Student: The target is basement membrane proteoglycan (unc-52) from Caenorhabditis elegans: KDRLMFAGDAEGVTISDIEERTIDRNTPFSFFKTGYLTFDGTTDGVAKYWRLPQRFLGDKVTAYGGKMEFEIEFSGSGHHSSEPMVVLKGNQNILVHRVRNQEHVLRSDSPVRITVETYETNYEQLNGAAATREDLLMVLADLDAFLIRATHVAHQTSTSLGDVSWEIAVDRYTPDGLALEVEQ

The starting antibody Fv, numbered sequentially along its heavy (H:) and light (L:) chains, is: VH: QVQLQQWGAGLLKPSETLSLTCAVYGGTFENAYWTWFRQPPGKGLEWIGEIYHRGSTNYNPSLRGRVSISVDTSKKQFSLKLRSVNAADTAVYYCARGQYLQWFDSWGQGTLVTVSS VL: EIVLTQSPGTLSLSPGERATLSCRASQSVTQSYLAWYQQTPGQAPRLLIQGASNRATGIPDRFSGSGSGTDFTLTISRLEPEDFVVYFCQQYSYTPYTFGPGTKVDIK

Modelled complex:
Amino acid sequence: KDRLMFAGDAEGVTISDIEERTIDRNTPFSFFKTGYLTFDGTTDGVAKYWRLPQRFLGDKVTAYGGKMEFEIEFSGSGHHSSEPMVVLKGNQNILVHRVRNQEHVLRSDSPVRITVETYETNYEQLNGAAATREDLLMVLADLDAFLIRATHVAHQTSTSLGDVSWEIAVDRYTPDGLALEVEQ
Amino acid sequence: QVQLQQWGAGLLKPSETLSLTCAVYGGTFENAYWTWFRQPPGKGLEWIGEIYHRGSTNYNPSLRGRVSISVDTSKKQFSLKLRSVNAADTAVYYCARGQYLQWFDSWGQGTLVTVSS
Amino acid sequence: EIVLTQSPGTLSLSPGERATLSCRASQSVTQSYLAWYQQTPGQAPRLLIQGASNRATGIPDRFSGSGSGTDFTLTISRLEPEDFVVYFCQQYSYTPYTFGPGTKVDIK
């Protein structure tokens, strides 16, 4: 289980755009809210993402069938972002997760816990097409990027990320050695 | 290719409880939103509610208080109960598999439930 | 709750013709979370399009979807005999998830 606790330290998290063309390693984060990483003043209209550190990357096939969790909070107003909430890149492929019913779920100054079980049915290709199990396993086999959305509304004044964790599937195999997650 | 087969009693009297069950074959039970719909004769579809395999539910507010959906993961089945039925509950009921964003790529064969007057 | 309306209610056409079906939402369907289904009488719906424009697995390319915001269109480029059935749109931006009343495509 990998975890980010943000106890006064960003733990290698940076800010980037979805394509990782611009990676801001000098972002002045706040830690006034225990367990959260906070960034103020996201107002330029460019979608930004929390970019997770190297220990969340590489060979993550064992995360299949597990879950990722994190908390987000933002302050601001205006139309909700159309950008994905989670972006996973690996083996030259990109899979995304979008928040269901987000205009009711994501509200200013209201912390939200996001849980995404690591199954292909919780992801889609960047263009919106359904993801296959093979797509997800290939991305996890050599994970190059794990991004979490940081800009949620048009006139955002602050954004926070907290309590990030990624659990592996604890009981991946049945007593007879058959893995439930490999059935298709 | 997930396949859904549904069953339950098709003829009810007013005030009885509608009870339907849907079995899931093929594919993985543990990664979908198992959903019930109904379609009154000659009318459009109405979303009743859903259950995630771990038991969390979400219901149409119009039926809240009368509806419950349950899951039996060991049998790969989920069930609908609708209490205190009346003539307006006459419809074809469908189970379906929902993608997490709630479009539905697999459907059961349908069960006509008639509530006598 | 988002109310979906569909026009026309009935579309009378001949095989080989192009069909254009409209779905309008009472408020914006954000992120283009709109699906189209085909339903043959006495049968369950069949998913055609999700995400406004992405064809489901096994759906012929004569079916296409477009639109955003409040206005969405399903196009059938050349009607086949099996296409003379009912079509529904469905939004999944807000709960409760709602369906349009349907457009019946009738053989002329």

Tutor: Every structure and binding effect here is predicted by computation, not measured in a laboratory.

Student: Before I order H:glutamine 99 to lysine with H:tyrosine 100 to asparagine, does the pair hurt binding?

Tutor: Yes, predicted binding suffers badly. Originally, H:Gln99 hydrogen-bonds to the backbone of target Thr121, while H:Tyr100 lies against target His97, Asn122 and Tyr123 and hydrogen-bonds to Arg98, Arg100 and Glu124. The variant cannot be placed reliably on the target. Losing that well-connected ring is a plausible cause, though lysine may contribute. The start remains the running best.

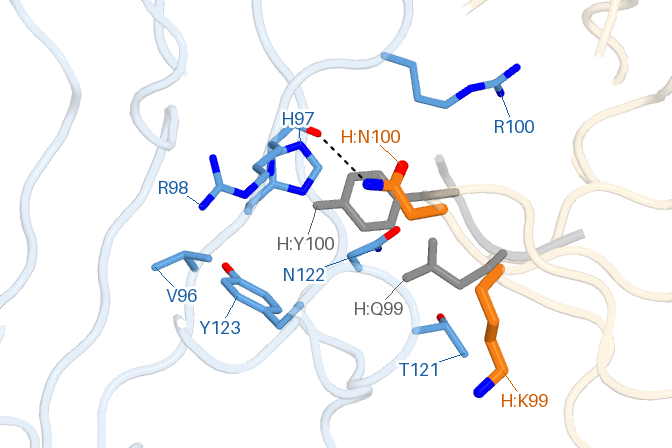
H:glutamine 99 to lysine and H:tyrosine 100 to asparagine, with old side chains gray, new ones orange, and target residues including His97, Thr121 and Asn122 blue. These views use one predicted model apiece and draw its polar contacts as dashes; only those that persist from model to model count as bonds in the text.

Student: What do H:alanine 32 to tyrosine and H:glutamine 99 to arginine do to affinity?

Tutor: They raise predicted affinity greatly, and both are carried forward. H:Ala32 has no lasting contact, whereas tyrosine rests against target Thr121. H:Arg99 trades glutamine's bond for hydrogen bonds to the backbone of target Glu120 and Ala131, and touches Thr121 and Ala130. The larger side chains probably fill space around Thr121, with arginine reaching more distant carbonyls, but neither can take sole credit.

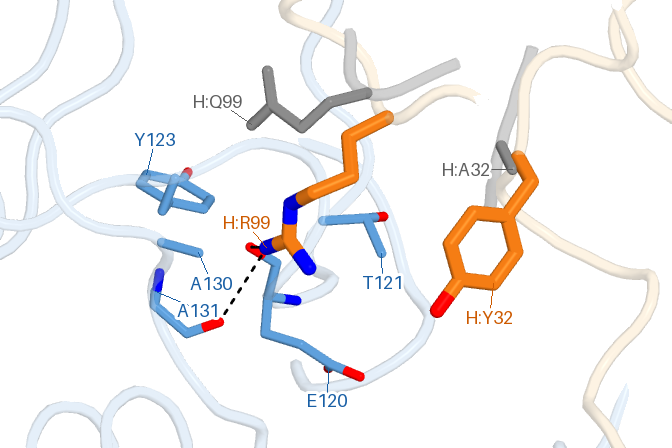
H:alanine 32 to tyrosine and H:glutamine 99 to arginine, with target Glu120, Thr121 and Ala131.

Student: Does H:tyrosine 32 to glutamine give stronger binding than the running best?

Tutor: No, predicted binding weakens sharply, so tyrosine stays. The ring against target Thr121 is gone, and no dependable binding arrangement emerges. Flexible, polar glutamine may replace that flat surface poorly, although the start manages with alanine, so lost packing may not explain everything.

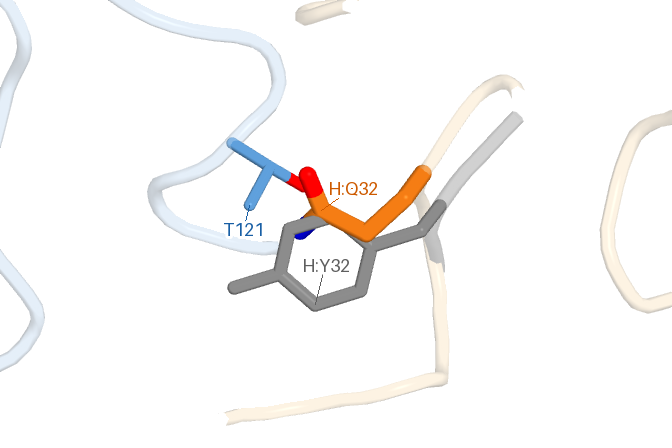
H:tyrosine 32 to glutamine, with target Thr121.

Student: How does L:glutamine 50 to phenylalanine look for binding?

Tutor: Unremarkable, with modelled binding about unchanged. This framework glutamine only grazes the target's Gly128 to Ala130 loop. Phenylalanine settles against Gly128 and Ala129, but H:Trp103 loses its contact with target Ala130, one of several losses that may offset the gain. It is not kept.

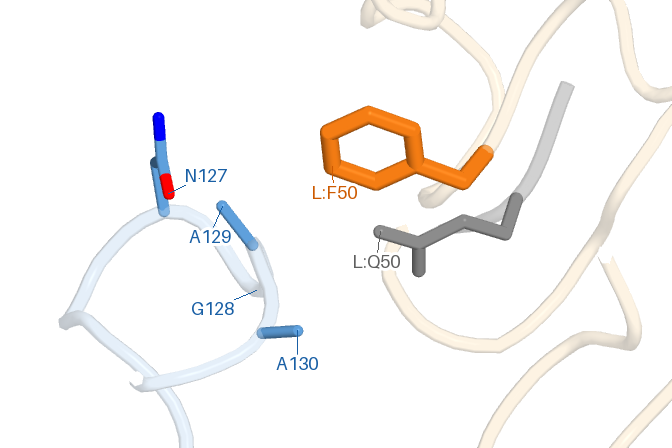
L:glutamine 50 to phenylalanine, with target Asn127 through Ala130.

Student: Does the antibody bind better with L:glutamine 50 to tyrosine?

Tutor: Yes, it is predicted to bind better, and this becomes the running best. Tyrosine lies against target Ala129 and hydrogen-bonds to the backbone of Ala130. Small residues leave this loop's backbone accessible, and the comparison with phenylalanine suggests that the hydroxyl makes the difference.

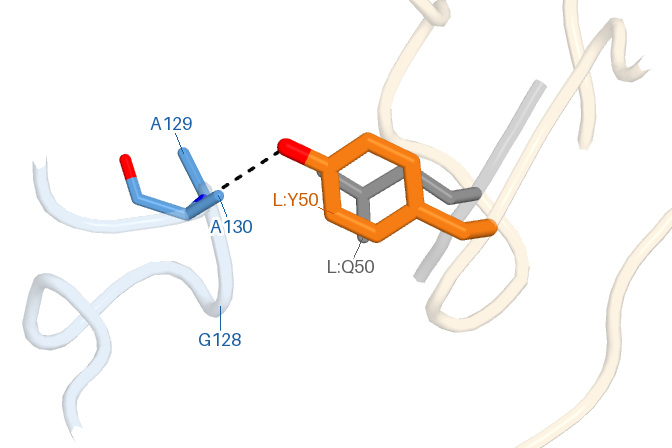
L:glutamine 50 to tyrosine, with target Gly128, Ala129 and Ala130.

Student: Would H:asparagine 31 to leucine with H:tyrosine 100 to aspartate hurt binding?

Tutor: Yes, computed binding suffers severely, and neither is kept. H:Asn31 touches target Tyr119 and bonds through its own backbone to Thr121, while H:Tyr100 sits against target His97, Arg100 and Asn122. The variant has no trustworthy placement. Both variants that remove this tyrosine fare badly, which points to its ring, though neither isolates it.

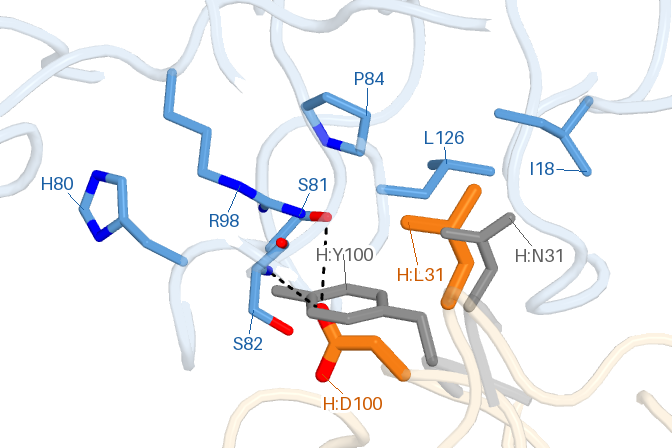
H:asparagine 31 to leucine and H:tyrosine 100 to aspartate, with the old binder overlaid on the new pose and target residues including His80, Ser82 and Arg98.

Student: What happens to affinity with H:leucine 101 to tyrosine and L:asparagine 54 to histidine?

Tutor: Predicted affinity rises, and both join the running best. H:Leu101 touches target Arg100 and Glu124; tyrosine spans Arg98, Tyr123 and Glu124 and hydrogen-bonds to the Arg98 backbone. L:Asn54 meets only target Ala129; histidine covers Asn127 through Ala129 and bonds to the backbone at both ends. L:Tyr33 also picks up target Glu124. Rings with polar groups seem to suit these loops, though this variant cannot apportion the benefit.

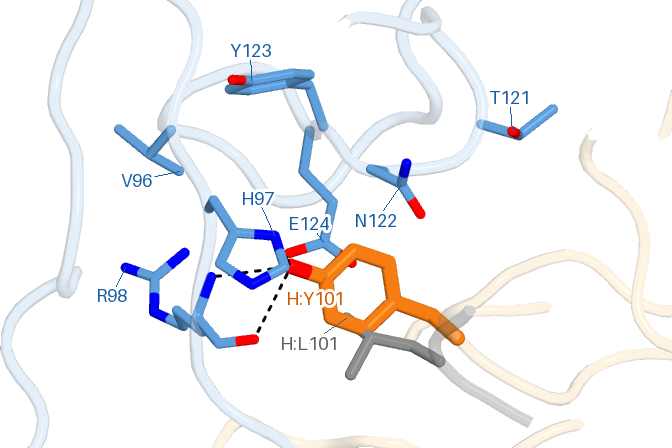
H:leucine 101 to tyrosine, with target Arg98, Tyr123 and Glu124.

Student: Does H:asparagine 31 to serine strengthen binding?

Tutor: No, expected binding roughly matches the running best, so asparagine stays. Serine preserves the contact with target Tyr119 and the backbone bond to Thr121, adding packing and another hydrogen bond there. That bond may merely replace one with water.

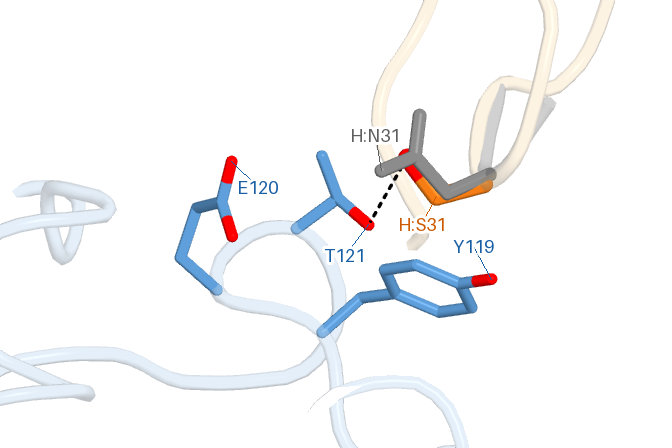
H:asparagine 31 to serine, with target Tyr119 and Thr121.

Student: How does H:asparagine 31 to tyrosine look?

Tutor: Predicted binding is essentially unchanged, and the variant is set aside. Tyrosine retains asparagine's contacts and also reaches target Gly65, Glu117 and Arg172, while L:His54 loses its bond to target Ala129. The contacts do not clearly explain why the extra reach brings nothing.

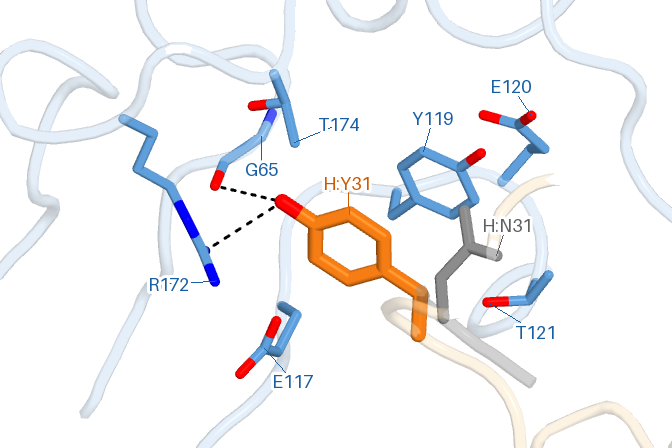
H:asparagine 31 to tyrosine, with target Gly65, Glu117, Tyr119 and Arg172.

Student: Is binding better with H:tyrosine 101 to arginine?

Tutor: No, it is predicted to be far worse, so tyrosine stays. Contacts with target Arg98, Tyr123 and Glu124 give way to a bond to the Val99 backbone and packing against Arg100. Placing a positive charge beside the target's arginines probably causes repulsion.

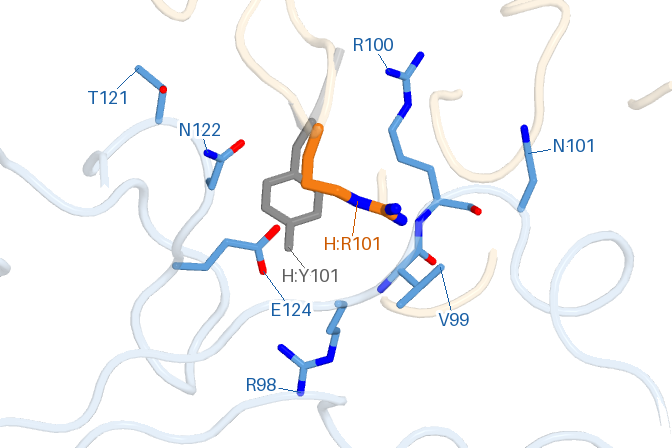
H:tyrosine 101 to arginine, with target Arg98, Val99 and Arg100.

Student: Before H:asparagine 31 to glycine goes on the order sheet, does it hurt binding?

Tutor: No, it helps slightly in the prediction and is carried forward. The bond to target Thr121 survives because it needs no side chain, and H:Glu30 takes over the contact with target Tyr119. Glycine's flexibility may let the binder's loop settle a little better.

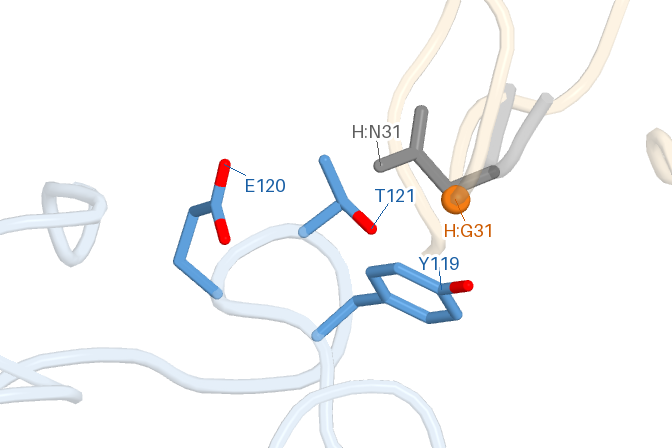
H:asparagine 31 to glycine, with target Tyr119 and Thr121.

Student: What does H:glycine 26 to arginine do to affinity?

Tutor: It leaves computed affinity about where it is, and glycine stays. H:Gly26 only brushes Glu183 in a target helix, and arginine finds no stable partner despite their opposite charges. It probably faces solvent.

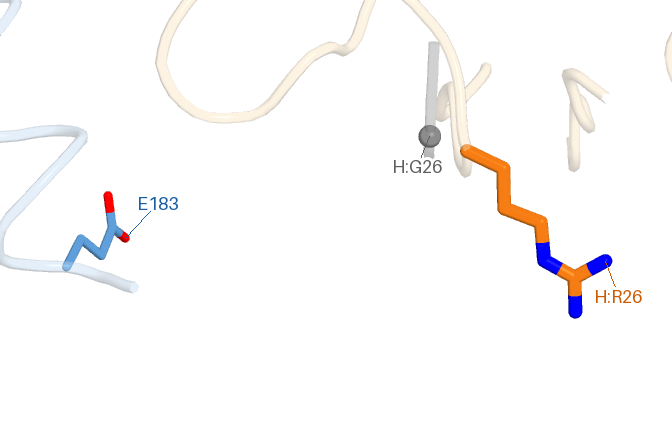
H:glycine 26 to arginine, with target Glu183.

Student: Do H:arginine 54 to lysine and L:histidine 54 to asparagine bring stronger binding?

Tutor: No, modelled binding weakens, and both are dropped. Lysine preserves arginine's packing and salt bridge with target Glu117. Asparagine keeps only target Ala129, giving up histidine's hold on Asn127 and Gly128, and L:Tyr97 loses its bond to target Arg100. Removing histidine looks the likelier cause, but is not isolated.

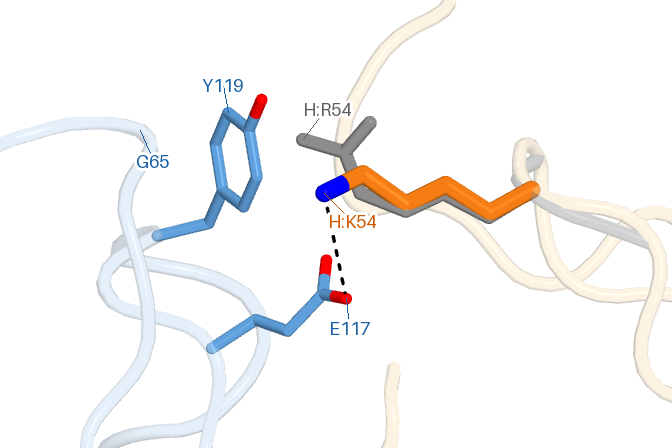
H:arginine 54 to lysine, with target Gly65, Glu117 and Tyr119.

Student: How does H:arginine 54 to alanine with H:tyrosine 101 to proline look?

Tutor: Predicted binding is about the same, and the running best stands. Alanine forfeits the salt bridge to target Glu117, and proline loses tyrosine's contacts, merely skimming target Arg100. H:Tyr33 and H:Arg99 gain contacts while H:Tyr100 loses some, so the tolerance is not well explained. It does suggest that arginine at H:101 suffers from more than a missing ring.

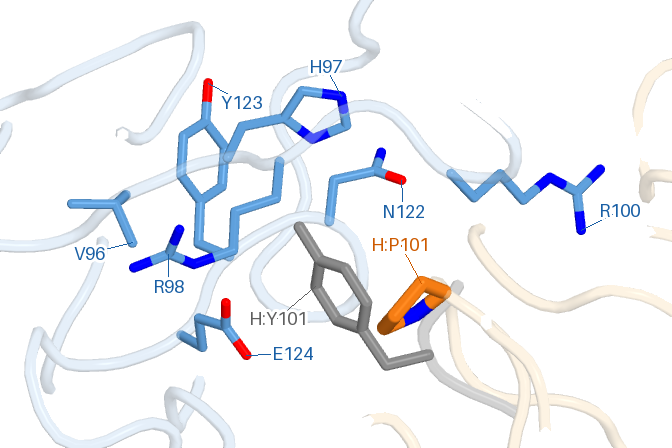
H:tyrosine 101 to proline, with target Arg98, Arg100, Tyr123 and Glu124.

Student: Which variant ranks highest overall?

Tutor: The one carrying H:Gly31, H:Tyr32, H:Arg99, H:Tyr101, L:Tyr50 and L:His54, predicted to bind far better than the start: VH: QVQLQQWGAGLLKPSETLSLTCAVYGGTFEGYYWTWFRQPPGKGLEWIGEIYHRGSTNYNPSLRGRVSISVDTSKKQFSLKLRSVNAADTAVYYCARGRYYQWFDSWGQGTLVTVSS VL: EIVLTQSPGTLSLSPGERATLSCRASQSVTQSYLAWYQQTPGQAPRLLIYGASHRATGIPDRFSGSGSGTDFTLTISRLEPEDFVVYFCQQYSYTPYTFGPGTKVDIK

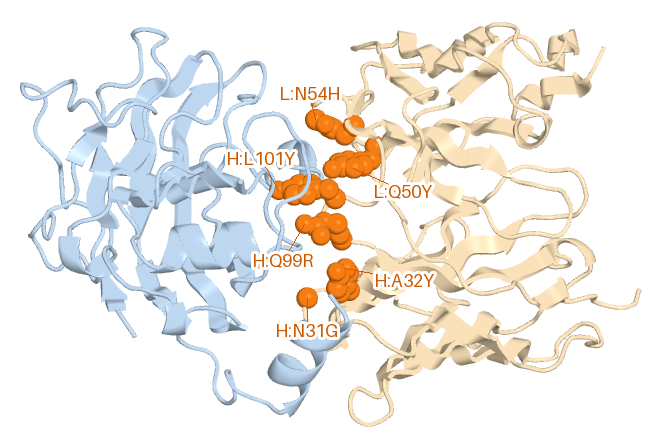
The final complex, with the target pale blue, the binder pale orange, and side chains that differ from the start as orange spheres.

Student: What does this target want from a binder?

Tutor: The predictions favor rings against its loops and hydrogen bonds to its backbone. H:Tyr100 appears central, against target His97, Arg100 and Asn122, with H:Tyr32 and H:Arg99 around target Thr121. Along target Asn127 to Ala130, they favor rings that can also hydrogen-bond, as L:Tyr50 and L:His54 do.

H:31 accepts several residues, with glycine slightly ahead, and H:Arg54 and H:Tyr101 can be replaced together despite their contacts. The predictions argue against glutamine at H:32, small polar replacements for H:Tyr100, and arginine at H:101 beside the target's own arginines.